# Designing a minibinder for a MoaF-like domain-containing protein

The target is a MoaF-like domain-containing protein from Bacteroidales.

Target sequence: MKYRNKVINRFSFLSVALLILASCTNKTETEKAEQVNSPASKNYSLEGTSISVTYPEMQAEIVYTSDSTLHWKTTLENNNVAEGDESISYKQVGDSLFFVNWIEKDGVTVSQAVDFKKKTVTVFLSTHDENSNRGQRASAFFEGKLKLNN

Starting binder: MSRAENEKVRVIIILDGGGEERAAIVQVPASELLSYVEEFKKKLEESGKPVELKLIVTAGGSSSRLSVTVKSPDELDRLVEAVMAFLRRRREEQ

In silico complex, binder last:
């Protein structure tokens, strides 16, 4: 959907500038090509979004249920399922990119880079591991492909 | 007793093989944990890939935790031994 209807009338097209100068017509800037590309576009919203993510070892379904919560569910080939509700913190760190962070009730810590244009979710996961010489933490860094759900 | 055996445990598997890390999170009934780990071990043996694997299991609280690392496929029997010891400790705590 086109949500940049609060339109910046001054497109940085050289032709448009010339047309405005030479023309008394109200040439509504013919929005050509890719309206989606403004560097400052903030058309994506995390809240209320539902995604499916295919990771190498599992499938995940995630709903960002509010501005500070999500629900997740993971599925493996043998139908084993885990799920949870989490309190999250996030920031939009790019036009289509969100950095989402949470700590689960057993101490699993998750950071996600959710990129709606690249359709990827990159994850850093950390959990307690008493045998680790890195502060008794183990971690994994992996990526999945996301699909928006309806 | 049977309630405790039907209680689900959270299983986190972290794989590091060939420079690529992967993870899975699943819940299984404690009574099925051994079977689950045996199936997973078999899949790893069949893949033939060298892999470091961490198995982390939590149940109810931090005191009910298993963490075991195997660094090669020939160590995978240690996974089964660690799970059996974990399940025995849980039963003795009842």
């Amino acid at each position: 959907m086109k949500y940049r209807n609060k339109v910046i009338n001054r497109f940085s097209f050289l032709s448009v500038a010339l047309l405005i100068l030479a023309s008394c017509t109200n040439k509504t800037e013919t929005e050509k090509a890719e309206q989606v590309n403004s560097p400052a576009s903030k058309n994506y919203s995390l809240e209320g979004t539902s995604i499916s993510v295919t990771y190498p070892e599992m499938q995940a379904e995630i709903v960002y249920t509010s501005d500070s919560t999500l629900h997740w569910k993971t599925t493996l080939e043998n139908n084993n399922v885990a799920e949870g509700d989490e309190s999250i913190s996030y920031k939009q760190v790019g036009d289509s990119l969100f950095f989402v962070n949470w700590i689960e009730k057993d101490g699993v810590t998750v950071s996600q880079a959710v990129d709606f244009k690249k359709k990827t979710v990159t994850v850093f996961l950390s959990t307690h591991d008493e045998n680790s010489n890195r502060g008794q933490r183990a971690s994994a860094f992996f990526e999945g492909k996301l699909k928006l759900n309806n | 007793m049977s309630r405790a055996e039907n209680e689900k445990v959270r299983v986190i598997i972290i794989l590091d093989g060939g420079g690529e890390e992967r993870a899975a999170i699943v819940q299984v009934p404690a009574s099925e944990l051994l079977s689950y780990v045996e199936e997973f071990k078999k899949k790893l043996e069949e893949s033939g890939k060298p892999v470091e694997l961490k198995l982390i299991v939590t149940a109810g609280g931090s005191s009910s935790r298993l963490s075991v690392t195997v660094k090669s496929p020939d160590e995978l029997d240690r996974l089964v031994e660690a799970v059996m010891a974990f399940l025995r400790r849980r039963r003795e705590e009842q």

All structures and outcomes here are computed predictions, with no experiment behind them.

## Step 1: V26A and I56D

Q: How does the starting binder respond to V26A and I56D?

A: The pair is predicted to be severely damaging, and the starting binder remains the working design. Its V26 rests against target L76 and N80, while I56 grazes target T127–D129. The variant has no reliable placement, though an aspartate near target D129 would plausibly be repelled.

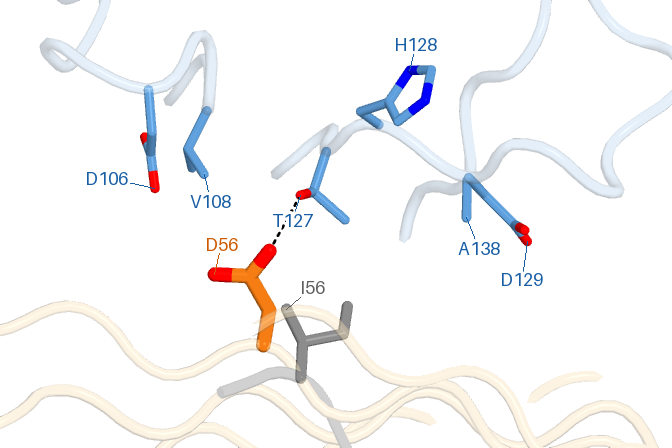
I56D near target T127, H128 and D129, with the old side chain gray, the new one orange and target residues blue. Throughout, dashed lines are the polar contacts of just the one model drawn; the text follows the consensus of the predictions, so the two can differ.

## Step 2: R10K, A24L and E46A

Q: What do R10K, A24L and E46A do?

A: They give a better predicted binder, which becomes the working design. On the first strand, lysine keeps arginine's salt bridges to target E104 and D106. On the second, the larger L24 reaches target E57, which alanine only brushes. Helical position 46 makes no lasting contact either way. The added packing may help, but no change is tested alone.

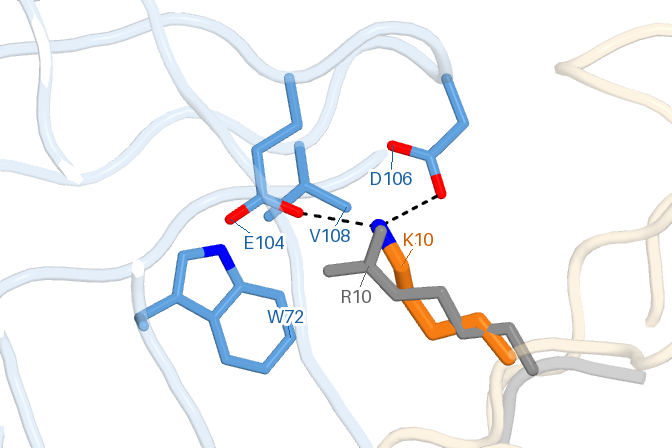
R10K beside target E104 and D106.

## Step 3: E21M, I25H and I56N

Q: How do E21M, I25H and I56N fare?

A: They are predicted to be damaging and are dropped. M21 still touches target A140 but cannot make glutamate's hydrogen bond to the target F141 backbone. H25 and N56 keep their predecessors' contacts, including target W72 and T127 respectively, so any cost there may come from adding polarity where hydrophobic side chains sat.

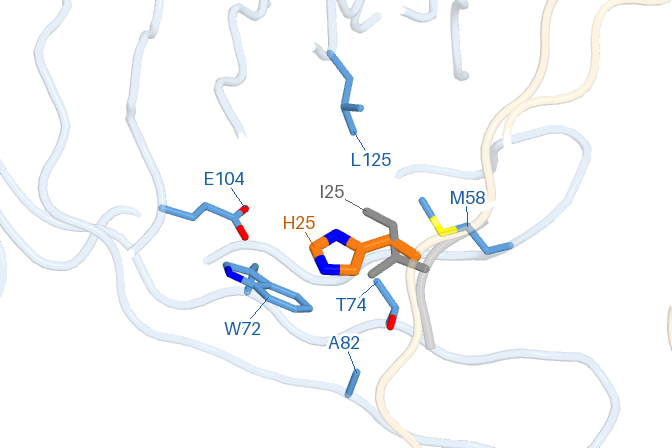
I25H among target M58, W72 and T74.

## Step 4: R22H, A23H and K43H

Q: What follows from R22H, A23H and K43H?

A: This is a much poorer predicted binder, and it is discarded. Position 22 trades its salt bridge with target E57 for a hydrogen bond. H23 touches target Y55 and M58 as well as alanine's partner F142, and H43 meets target F13 and L14. The binder shifts, perhaps to accommodate the bulk at 23.

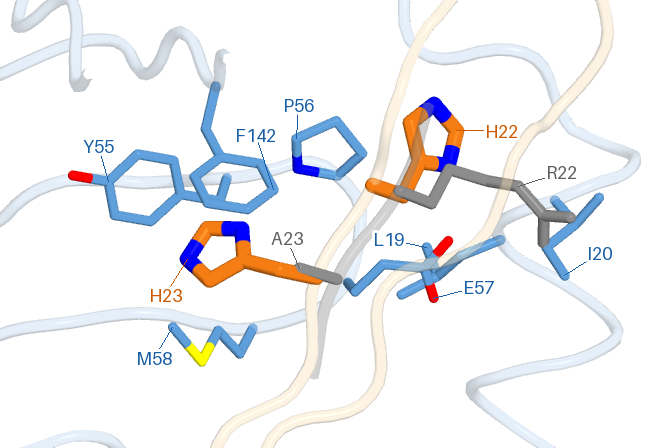
A23H and R22H near target P56, E57 and F142.

## Step 5: K10Y and I56H

Q: What happens with K10Y and I56H?

A: The predicted damage is large, so neither is kept. Tyrosine lacks the charge that pairs K10 with target E104 and D106, and histidine replaces an isoleucine lying against target T127. The variant's position is too uncertain to reveal new contacts.

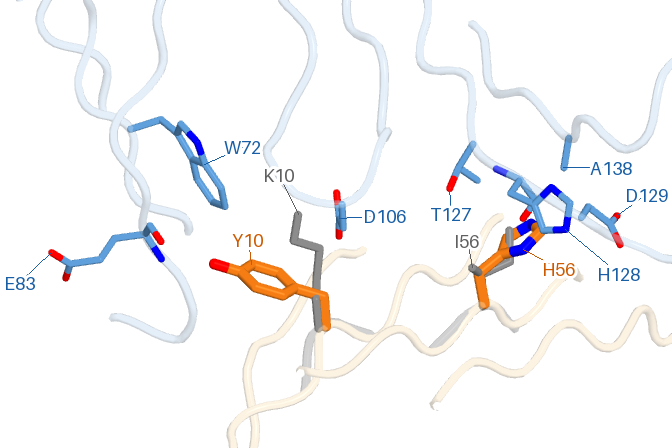
K10Y and I56H near target D106 and T127.

## Step 6: E21A, R22N and T58P

Q: How does the binder take E21A, R22N and T58P?

A: The set is predicted to be damaging and is left behind. A21 loses the hydrogen bond to target F141, and N22 gives up target P56 and the E57 salt bridge. P58 touches target D106 and V108 but loses threonine's hydrogen bond to D106. Proline may also distort its strand.

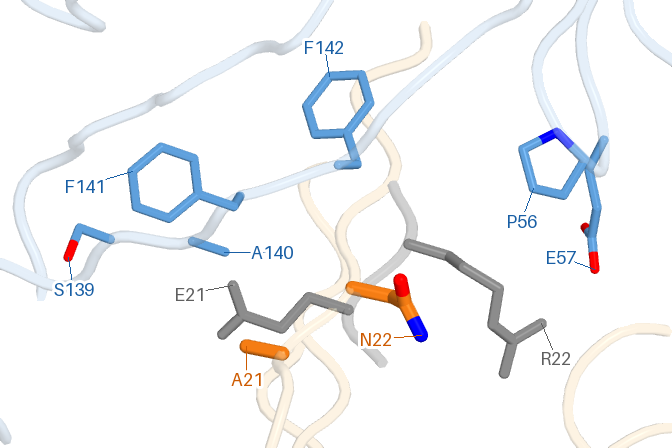
E21A and R22N near target E57, A140 and F141.

## Step 7: K10M and R65E

Q: What is the effect of K10M and R65E?

A: The result is a far poorer predicted binder in a shifted position, and it is set aside. M10 forms no salt bridges with target E104 or D106. E65 loses arginine's contact with target H128 and its hydrogen bond to the D106 backbone. Both changes remove positive charge facing an acidic surface, a likely cause.

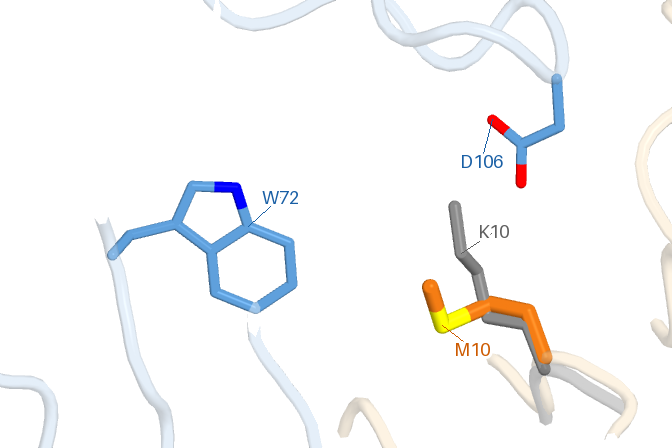
K10M near target W72 and D106.

## Step 8: I12E, K54R and R65N

Q: Where do I12E, K54R and R65N lead?

A: They are predicted to be strongly damaging, leaving the working design unchanged. No dependable complex emerges, so explanations are tentative. E12 puts charge near hydrophobic target V108 and L125, and N65 may be too short to replace arginine at target D106 and H128. R54 retains the charge lysine offers target D129.

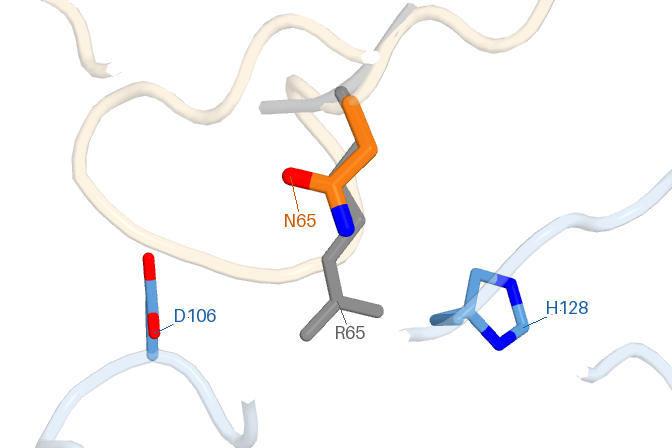
R65N near target D106 and H128.

## Step 9: E21Q and Y36F

Q: What comes of E21Q and Y36F?

A: The pair is predicted to be advantageous and joins the working design. Q21 keeps glutamate's contact with target A140 and its hydrogen bond to the F141 backbone. Helical F36, like tyrosine, only skims target L76. These contacts do not explain the gain, though shedding negative charge may suit this acidic surface.

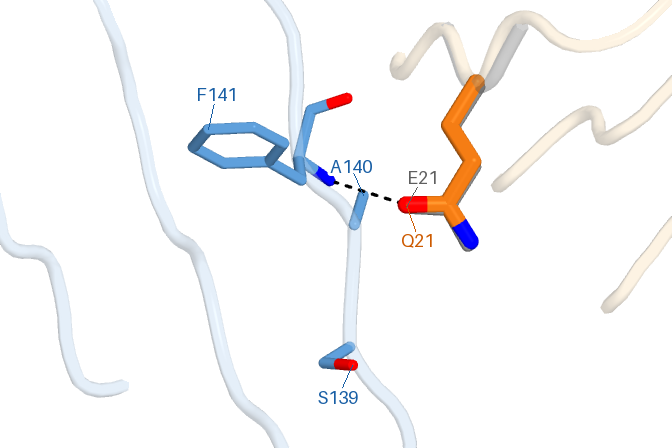
E21Q beside target A140 and F141.

## Step 10: I14L and V26T

Q: How do I14L and V26T compare with the working design?

A: They make a better predicted binder and are carried forward. Position 14 moves from target S139 and A140 to A138 and S139, and position 26 from target V81 to L76. Binder F36 also settles against L76, while Q27 loses hydrogen bonds to the target backbone. These similarly sized replacements may improve the fit, though their contributions cannot be separated.

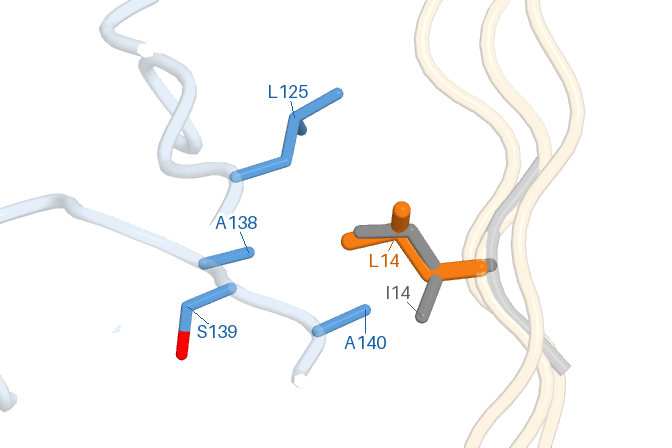
I14L beside target A138, S139 and A140.

## Step 11: Q21F and S62N

Q: What do Q21F and S62N bring?

A: Predicted binding is poorer, so both are dropped. F21 loses glutamine's packing against target A140 and its hydrogen bond to F141, suggesting that a rigid ring fits badly. In a binder loop, N62 moves closer to target D106, but binder R65 loses its hydrogen bond there.

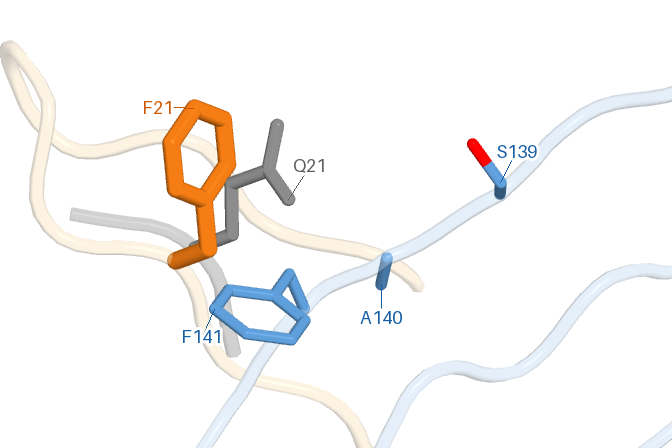
Q21F near target A140 and F141.

## Step 12: T26A and Q94E

Q: Do T26A and Q94E make a difference?

A: They are predicted to be tolerated, with no clear gain, and are not adopted. Alanine loosens threonine's contact with target L76, and terminal position 94 has no stable target partner either way. This hints that I56D, rather than alanine at 26, drives the loss in step 1, although the backgrounds differ.

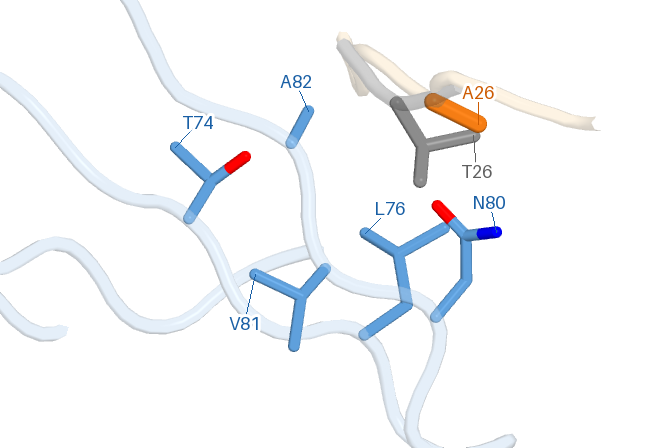
T26A near target L76, N80 and A82.

## Step 13: Q21M, I25L and K43R

Q: How do Q21M, I25L and K43R play out?

A: Predicted binding is about the same, and the working design stays. M21 keeps target A140 but loses the F141 hydrogen bond, which therefore seems dispensable. L25 retains the backbone hydrogen bond to target T74, exchanging target L125 for W72. R43 loses lysine's salt bridges to target E57 and E77.

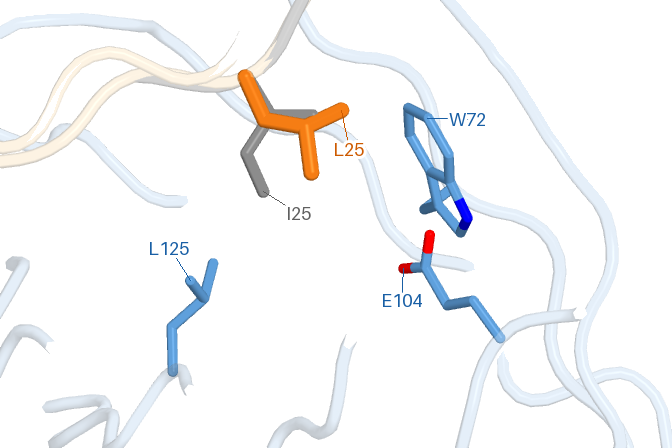
I25L near target W72 and L125.

## Step 14: G17E and K54H

Q: What results from G17E and K54H?

A: This poorer predicted binder is not kept. Position 17 has no consistent target contact before or after. H54 still touches target A138, but a hydrogen bond replaces lysine's salt bridge with target D129. The weaker charge pairing may be responsible, as may replacing a flexible glycine.

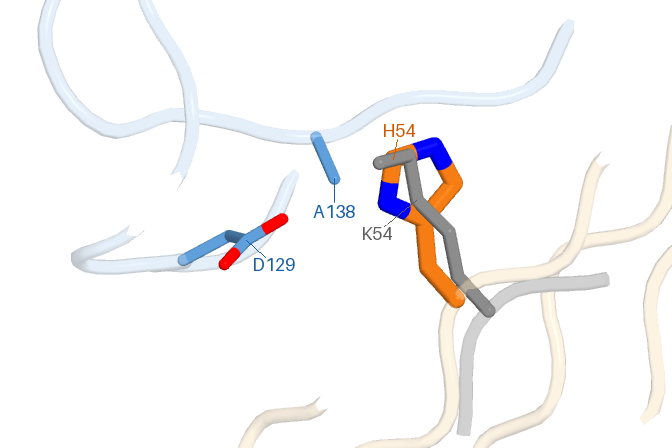
K54H beside target D129 and A138.

## Step 15: F36S and K43T

Q: What happens to the binder with F36S and K43T?

A: These helix changes are predicted to be damaging and are discarded. Serine gives up the ring's packing against target L76 and N80, and threonine loses the salt bridges to target E57 and E77. Since step 13 tolerates losing those bridges, the missing ring is the likelier cause.

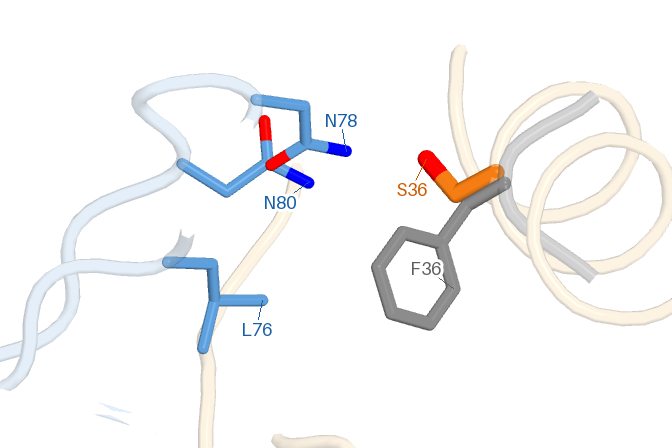
F36S near target L76 and N80.

## What this target wants from a binder

The best design comes from step 10. It carries R10K, I14L, E21Q, A24L, V26T, Y36F and E46A, and is a far better predicted binder than the start, with a confidently modelled interface.

Final binder: MSRAENEKVKVIILLDGGGEQRALITQVPASELLSFVEEFKKKLEASGKPVELKLIVTAGGSSSRLSVTVKSPDELDRLVEAVMAFLRRRREEQ

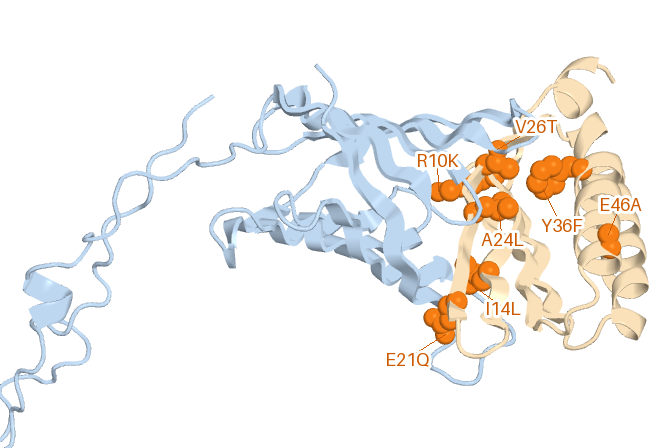
The final complex, with the target pale blue, the binder pale orange and changed side chains as orange spheres.

The predictions favor positive side chains facing the target's acidic residues: binder K10 at E104 and D106, R22 at E57, K54 at D129, and R65 at the D106 backbone.

They also favor hydrophobic packing from binder L14 at target A138 and S139, L24 at E57 and L76, and F36 at L76 and N80. Binder position 25, whose backbone bonds to target T74, accepts isoleucine or leucine. Position 21 suits a long, flexible, neutral side chain against target A140, while 26 accepts threonine or alanine.

The predictions disfavor removing the positive charges at binder positions 10, 22, 54 and 65, polar replacements for I12 or I56, rings at 21 or 23, and serine at 36. Every change is tested alongside others, so these preferences remain inferences.